Engineer: The target is a DUF1573 domain-containing protein from Duncaniella: STGLSELASDTLSETLPKVISNTNNIVDVDENIINLEKVQVGSSLHRDVLFSNIGNDTVFINKVVASCNCMELVFMEEYLKPNSDIKAILNYKADTIPESIEGTIHIFYKDFESPSVIQIKGLKIN

The starting binder is a nanobody: QVQLVESGGGLVQAGDSLRLACAASGITFSLYAMGWFRQAPGKEREYIARIDRGGDFTYYADSVKGRYTISRDNAKNTAYLQMNSLKPEDTANYYCAASEDSVGPTTEEYYDYWGQGTQVTVSS

This is the structural model for those sequences.
Amino acid sequence: STGLSELASDTLSETLPKVISNTNNIVDVDENIINLEKVQVGSSLHRDVLFSNIGNDTVFINKVVASCNCMELVFMEEYLKPNSDIKAILNYKADTIPESIEGTIHIFYKDFESPSVIQIKGLKIN
Amino acid sequence: QVQLVESGGGLVQAGDSLRLACAASGITFSLYAMGWFRQAPGKEREYIARIDRGGDFTYYADSVKGRYTISRDNAKNTAYLQMNSLKPEDTANYYCAASEDSVGPTTEEYYDYWGQGTQVTVSS
């Protein structure tokens, strides 16, 4: 999974020791596991997800693929400027079956081979 | 072959309402988000509204927020745009569009399929 935020969370004033020689056009996802916790069956919800371009070139978002029709991740803008953040919106619609939520969302970028992967977890309750 | 066919356009008076429909064929409609765009003469095509594949989440351009409602009926493979309180400025060709993607819903290039448009003319 993508190691979010160590660069941002603990050492804002310092370069992190292991960084990162893979140095350009890296998009960092604030969370790579999103736990929706308890979600009432039949309900819908939104959640902001932060994406950061910590590289020197604009990154274009090519495609987003969710593991089920019950969820989507919406980018209102299709690109991230260098050294900037963008919010995407996670939409989730729970069906009426009270069981665990498990899903994945893959974000593909132009000119990058590896997608960002977000795992979605939670529990649908009555 | 994928087709999106708009209908419901016409000539109306300012203040009137119209309901546009977009009938889809050749796709699994429930896998596609649907959008509406419009193009006034001599202008660039502009985003109006988007609805997700399930019909649960809607998004609107500021220029139409509060007056237009996007909806869909997946059993009929049809998306709708209810337009209320129409103004002469709403005169345009209206296009529906479809995408499996959720990236840049205000940007034309992220929609895979387009209808041919239906004309709405609002007289003052």
């Amino acid at each position: 999974s993508t190691g979010l935020s160590e660069l941002a969370s603990d050492t804002l004033s310092e370069t992190l020791p292991k960084v990162i020689s893979n140095t350009n056009n890296i998009v960092d996802v604030d969370e790579n596991i999103i736990n929706l916790e308890k979600v009432q069956v039949g309900s819908s919800l939104h959640r902001d997800v932060l994406f950061s371009n910590i590289g020197n070139d604009t990154v274009f978002i090519n495609k987003v693929v969710a593991s089920c029709n019950c969820m989507e991740l919406v980018f209102m803008e299709e690109y991230l400027k260098p050294n900037s953040d963008i919010k995407a919106i996670l939409n989730y619609k729970a069906d009426t079956i009270p069981e665990s939520i498990e899903g994945t969302i893959h974000i593909f970028y132009k000119d990058f081979e590896s997608p960002s992967v977000i795992q979605i977890k939670g529990l649908k309750i009555n | 072959q994928v087709q999106l066919v708009e209908s419901g356009g016409g000539l109306v008076q300012a203040g009137d309402s119209l309901r546009l429909a977009c009938a889809a064929s050749g796709i699994t409609f429930s896998l596609y988000a649907m959008g509406w765009f419009r193009q006034a003469p001599g202008k660039e095509r502009e985003y109006i509204a988007r609805i997700d594949r399930g019909g649960d989440f809607t998004y609107y351009a500021d220029s139409v927020k509060g007056r237009y409602t996007i909806s869909r009926d997946n059993a009929k493979n049809t998306a709708y745009l209810q337009m209320n309180s129409l103004k002469p400025e709403d005169t345009a060709n209206y296009y529906c569009a479809a995408s499996e993607d959720s990236v840049g819903p205000t940007t034309e290039e992220y929609y895979d399929y387009w209808g041919q448009g239906t004309q709405v003319t609002v007289s003052s």

Where do they meet?

Analyst: The binder's CDR3 lies along the target's Leu73 to Glu78 and reaches Ile61 to Val64, while CDR2 faces Glu72 and Asn91 to Lys93. Numbering is sequential along each chain, not by an antibody scheme. All structures and binding effects here are computed, not measured.

Engineer: What does the binder change Val103Ser do? This CDR3 valine touches target Ile61, Lys63, Val64, Phe75 and Glu78.

Analyst: Predicted affinity rises, making this mutant the current lead. The pose shifts, and serine touches target Val64 and hydrogen-bonds to the Leu73 backbone. That bond and a new salt bridge from binder Asp101 to target Lys63 may outweigh the lost packing.

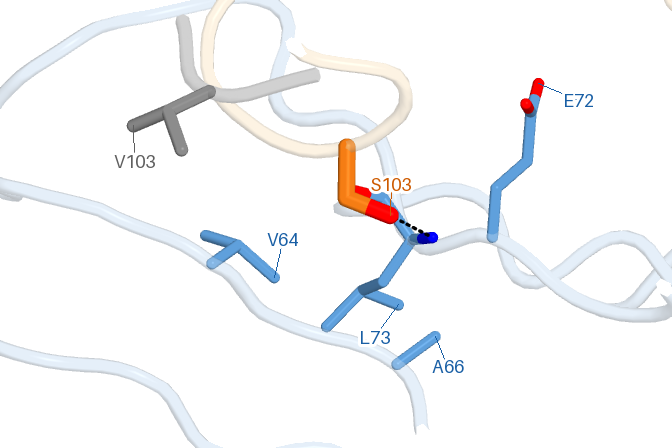
Val103Ser near target Val64 and Leu73, with the old side chain gray, the new one orange and target residues blue. Dashes in these pictures mark polar contacts in a single prediction; the text follows the consensus of the predictions, so the two can differ.

Engineer: And Ser102Phe? The serine only grazes target Glu72 and Val74.

Analyst: The modelled interface deteriorates sharply, with no reliable placement of the binder. A bulky ring may be hard to accommodate here.

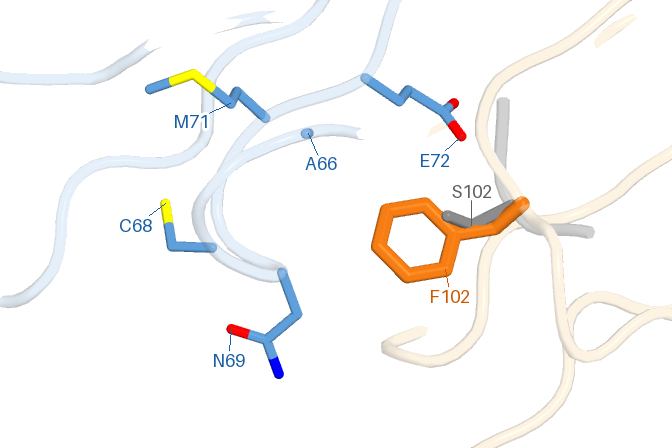
Ser102Phe near target Asn69, Met71 and Glu72.

Engineer: Take Arg50Tyr, Asp52Ser and Phe57His in CDR2. Arg50 has no stable partner, Asp52 sits near the like-charged target Glu72, and Phe57 contacts Glu72 and Asn91 to Lys93.

Analyst: Computed binding goes far down, and the pose is uncertain. Lost phenylalanine packing could outweigh any relief of repulsion, but the changes can't be separated.

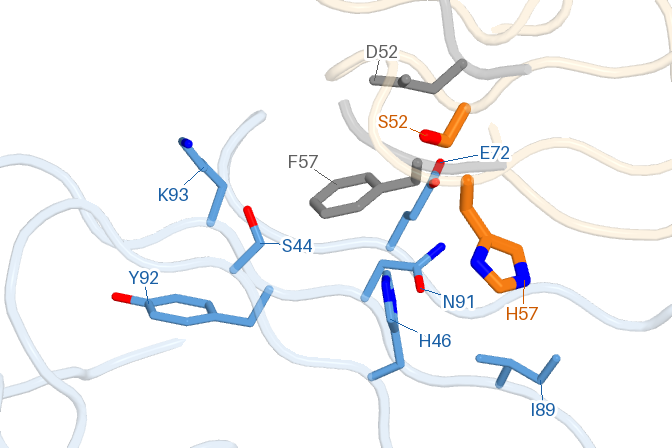
Phe57His and Asp52Ser near target Glu72, Asn91 and Tyr92.

Engineer: What about Ser102Asp, replacing the serine that brushes target Glu72 and Val74?

Analyst: Predicted affinity falls steeply. Aspartate puts a negative charge beside Glu72, so repulsion is a likely cause.

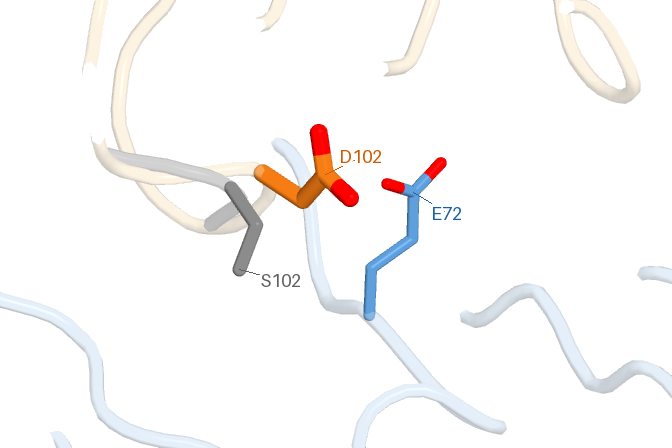
Ser102Asp beside target Glu72.

Engineer: In CDR3, Tyr110 hydrogen-bonds to the target's Ile61 backbone and leans on Glu78. How does Tyr110Leu fare?

Analyst: The modelled interface deteriorates greatly, leaving no dependable pose. Leucine's side chain cannot donate a hydrogen bond, which probably matters at this polar spot.

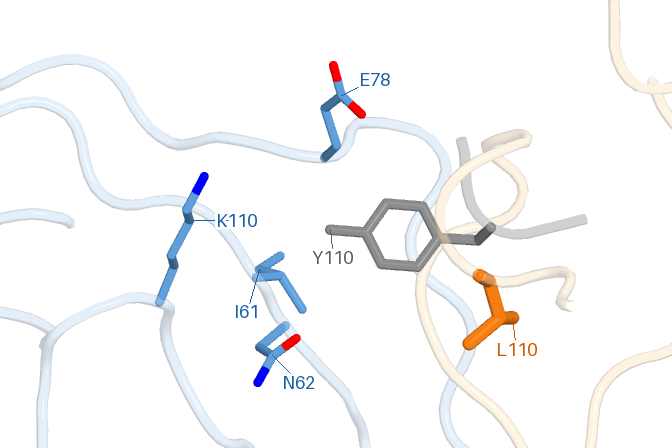
Tyr110Leu near target Ile61, Asn62 and Glu78.

Engineer: Consider Gly104Ala, Pro105Ile and Thr107Gly. Gly104 pairs backbones with target Leu73 and Phe75, Pro105 touches Ile61, Phe75 and Glu78, and Thr107 touches Glu77 and hydrogen-bonds to Glu78.

Analyst: Computed binding goes down a long way. Gly107 bonds to Glu78 through its backbone, but Ala104 and Ile105 hardly reach the target. The lost backbone pairing suggests a loop out of register.

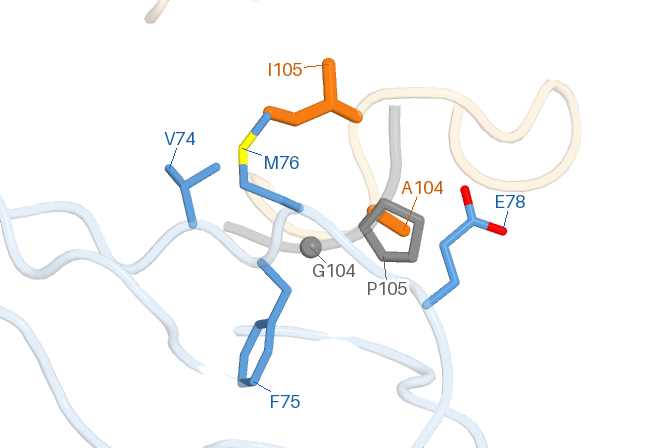
Pro105Ile and Gly104Ala near target Phe75 and Glu78.

Engineer: And Asp56Gly in CDR2, where the aspartate skims target Lys93?

Analyst: Predicted affinity falls heavily. Glycine makes no lasting contact, and binder Thr107 leaves target Glu77. Such small losses don't explain the drop, though charge attraction or loop stiffness may contribute.

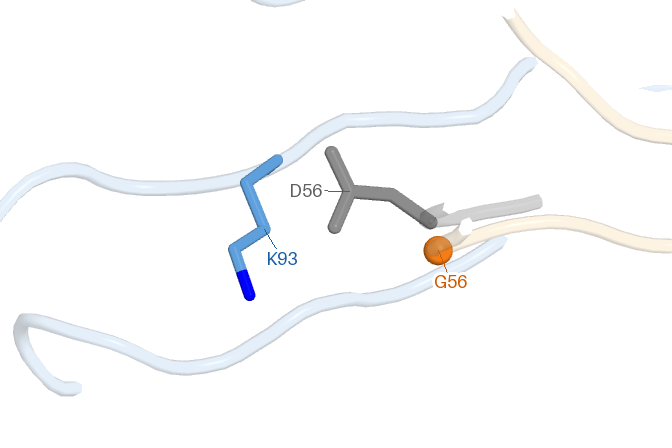
Asp56Gly beside target Lys93.

Engineer: What of Tyr59Arg, Asp101Gly and Gly104Gln? Tyr59 hydrogen-bonds to target Glu72 and Asn91 and covers Val74, Met76 and Ile89. Asp101 forms a salt bridge with Lys63, and Gly104 pairs with Leu73 and Phe75.

Analyst: The modelled interface deteriorates severely, and no trustworthy pose emerges. Several anchors change at once, so none can be singled out.

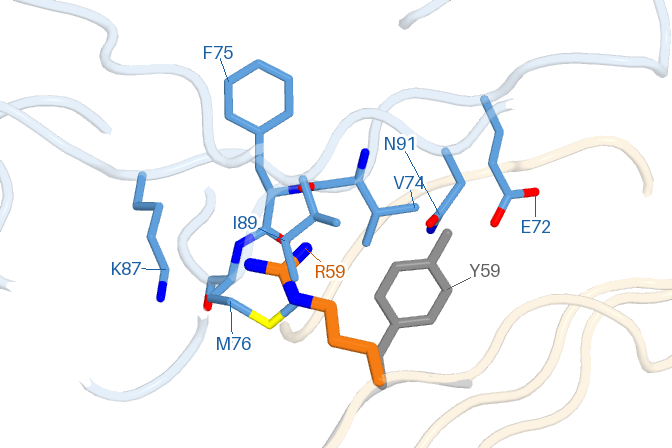
Tyr59Arg, laid onto the earlier pose, near target Glu72, Val74 and Ile89.

Engineer: Suppose that CDR2 tyrosine, with those same contacts, changes alone: Tyr59Ile.

Analyst: Computed binding goes up, and this becomes the current lead, keeping Ser103. Isoleucine rests against target Val74 and Ile89. Binder Arg50 regains its starting salt bridge with target Glu72, while Asp101 loses its own. A compact hydrophobic residue seems to suit this patch, perhaps leaving Glu72 free for arginine.

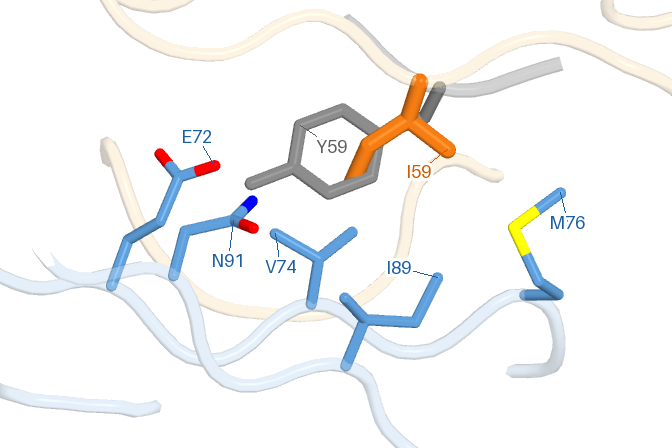
Tyr59Ile near target Glu72, Val74 and Ile89.

Engineer: And Ser103Ala? The serine touches target Val64 and bonds to the Leu73 backbone.

Analyst: Predicted affinity falls sharply. The pose moves, alanine touches target Ile61, and binder Gly104 loses its pairing with Leu73. Alanine offers neither serine's hydroxyl nor valine's bulk, which may be why.

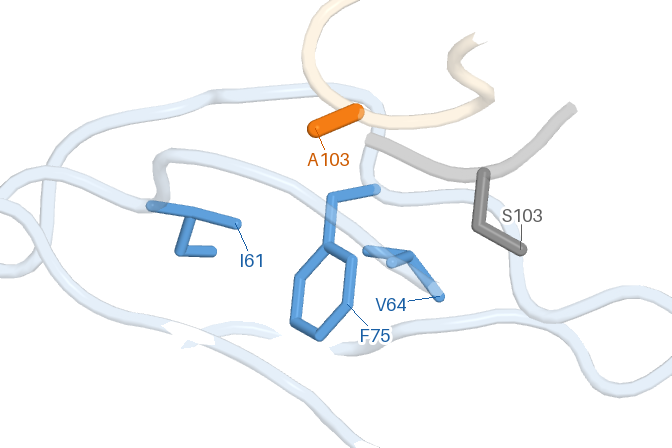
Ser103Ala near target Ile61, Val64 and Phe75.

Engineer: How about Pro105Ile alone? Proline sits against target Ile61, Phe75 and Glu78.

Analyst: The modelled interface deteriorates substantially. The binder shifts, isoleucine retains only Glu78, and Ser103 loses its bond to target Leu73. Proline's rigidity may support this particular loop arrangement.

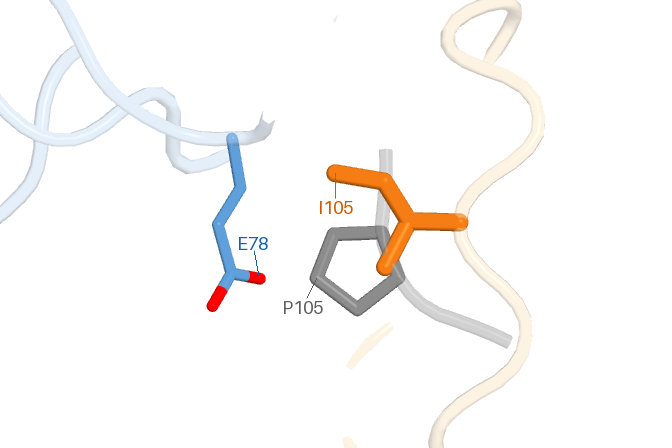
Pro105Ile beside target Glu78.

Engineer: Thr107 touches target Glu77 and hydrogen-bonds to Glu78. What happens with Thr107Lys?

Analyst: Computed binding goes down steeply. Lysine forms a salt bridge with Glu77, but the Glu78 bond disappears, as do those from binder Ser103 and Tyr110 to the target backbone. An exposed ion pair apparently cannot repay that.

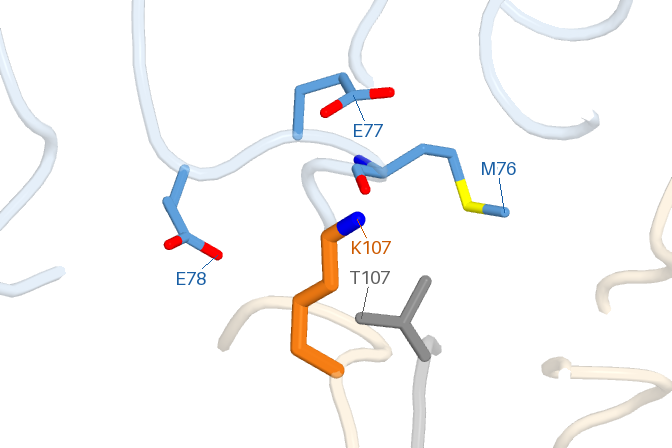
Thr107Lys near target Glu77 and Glu78.

Engineer: Take Ser103Val, Pro105Leu and Tyr110Arg. Serine bonds to target Leu73, proline touches Ile61, Phe75 and Glu78, and tyrosine bonds to Ile61 and touches Glu78.

Analyst: The modelled interface improves, and all these changes join Ile59 in the current lead. In a shifted pose, Val103 recovers its starting contacts and Ser102 bonds to target Leu73. Leu105 covers target Val74 and Met76 and pairs backbones with Phe75 and Met76, helped by an amide hydrogen that proline lacks. Arg110 bonds to the target's Ile61 and Asn62 backbone and forms a salt bridge with Glu78. The credit belongs to the combination.

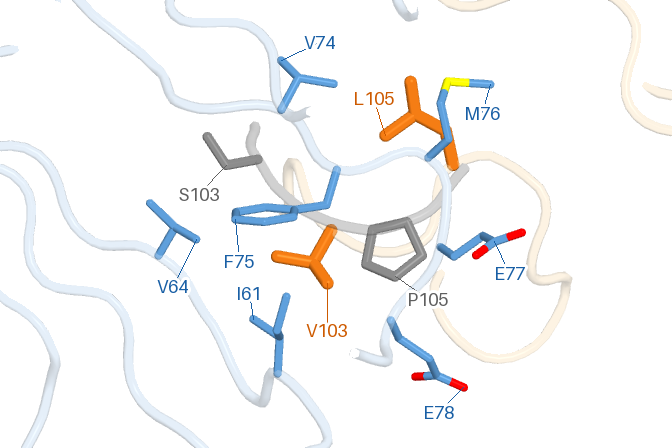
Ser103Val and Pro105Leu near target Ile61, Val64, Val74 and Met76.

Engineer: And Ser102Phe, Leu105Ile and Arg110Lys? Ser102 now bonds to target Leu73 and Phe75, while Leu105 and Arg110 hold the contacts just described.

Analyst: Predicted affinity falls. Ile105 preserves leucine's contacts, but Phe102 loses the Leu73 bond and meets target Glu72, and Lys110 merely touches Glu78. The missing polar bonds are plausible causes, though neither change is isolated.

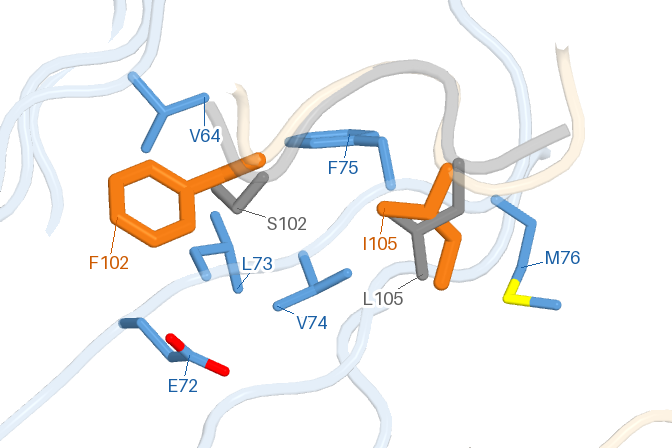
Ser102Phe and Leu105Ile near target Glu72 to Met76.

Engineer: What about Leu105Ile, Thr106Asn and Thr107Lys? Leu105 lies along target Val74 to Met76, Thr106 bonds to the Met76 backbone, and Thr107 just brushes Glu78.

Analyst: Computed binding is about level, so the current lead stays. Ile105 keeps leucine's contacts, Asn106 touches Met76 without the bonds, and Lys107 forms a salt bridge with target Glu77. Gains and losses may cancel. Ile105 and Lys107, costly earlier, seem tolerable in this setting.

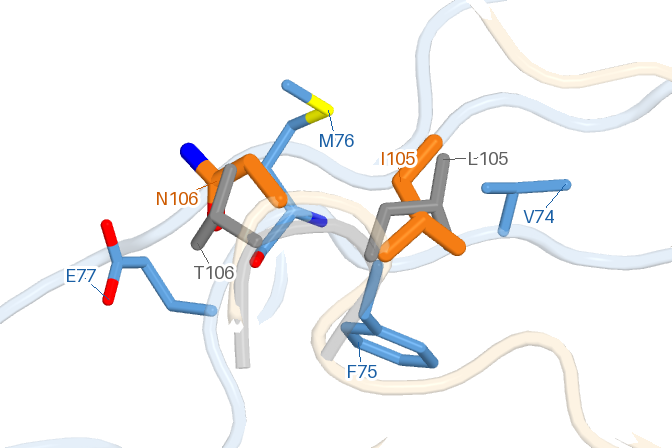
Leu105Ile and Thr106Asn near target Val74 to Glu77.

Engineer: Consider Asp101Glu, Gly104Thr and Leu105Ile. Asp101 has no persistent partner, Gly104 pairs with target Phe75, and Leu105 with Phe75 and Met76.

Analyst: The modelled interface deteriorates badly. Glu101 remains unengaged, and Thr104 keeps the pairing and touches target Val64. But the pose shifts, moving Ile105 to Ile61 and Glu78 without its backbone bonds. A side chain at 104 may displace the loop, though that is not tested alone.

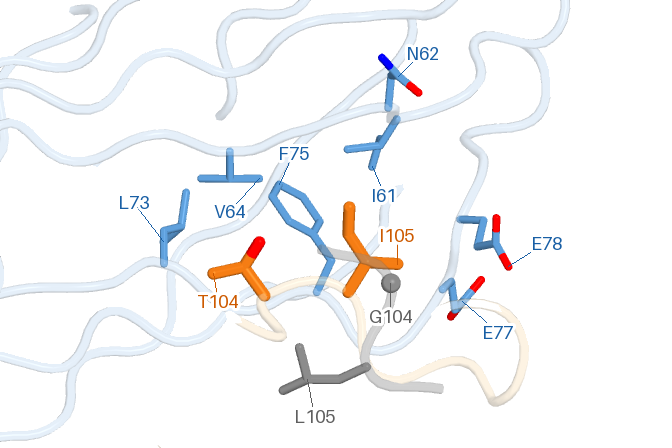
Leu105Ile and Gly104Thr near target Ile61, Val64, Phe75 and Glu78.

Engineer: And Arg50Met, Phe57His and Ile59Tyr? Arg50 forms a salt bridge with target Glu72, Phe57 touches Ser44, Asn91 and Tyr92, and Ile59 touches Val74 and Met76.

Analyst: Predicted affinity falls a long way. Met50 and Tyr59 touch target Met76, and His57 meets Ile89. The salt bridge is gone and binder Leu105 loses Val74 and its Phe75 pairing, suggesting that CDR2 changes can unsettle CDR3 too.

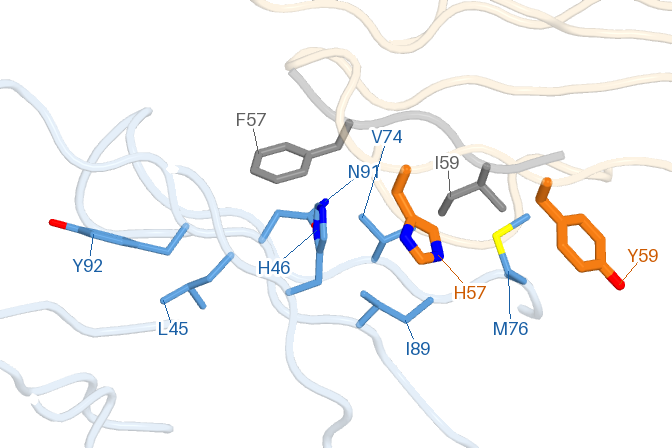
Phe57His and Ile59Tyr near target Met76, Ile89, Asn91 and Tyr92.

Engineer: Which design comes out best overall?

Analyst: The one carrying Tyr59Ile, Pro105Leu and Tyr110Arg, with Val103 restored. Its modelled interface is confident, and predicted affinity rises far above the start. Its sequence is: QVQLVESGGGLVQAGDSLRLACAASGITFSLYAMGWFRQAPGKEREYIARIDRGGDFTIYADSVKGRYTISRDNAKNTAYLQMNSLKPEDTANYYCAASEDSVGLTTEERYDYWGQGTQVTVSS

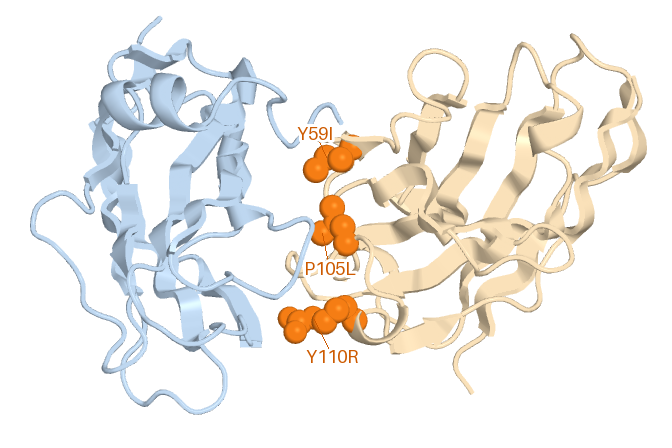
The whole final complex, target pale blue and binder pale orange, with side chains that differ from the start as orange spheres.

Engineer: So what does this target want from a binder?

Analyst: The predictions favor a CDR3 that bonds to the target backbone from Leu73 to Met76, using a small, neutral Ser102, Gly104, an aliphatic residue at 105 and Thr106. Val103 packs between target Ile61, Val64 and Phe75, while Arg110 supplies hydrogen bonds and a positive charge beside Glu78.

In CDR2, they favor a compact hydrophobic Ile59 over target Val74 and Met76, an aromatic Phe57 against Asn91 and Tyr92, and Arg50 and Asp56 opposite Glu72 and Lys93, respectively.

They disfavor bulk or negative charge at binder position 102, alanine at 103, leucine at 110 and glycine at 56. Every mutant replacing Gly104 or Phe57 also fares poorly, though always with other changes. Positions 103, 105 and 107 appear to depend on the loop's pose, so they are best judged together with their neighbors.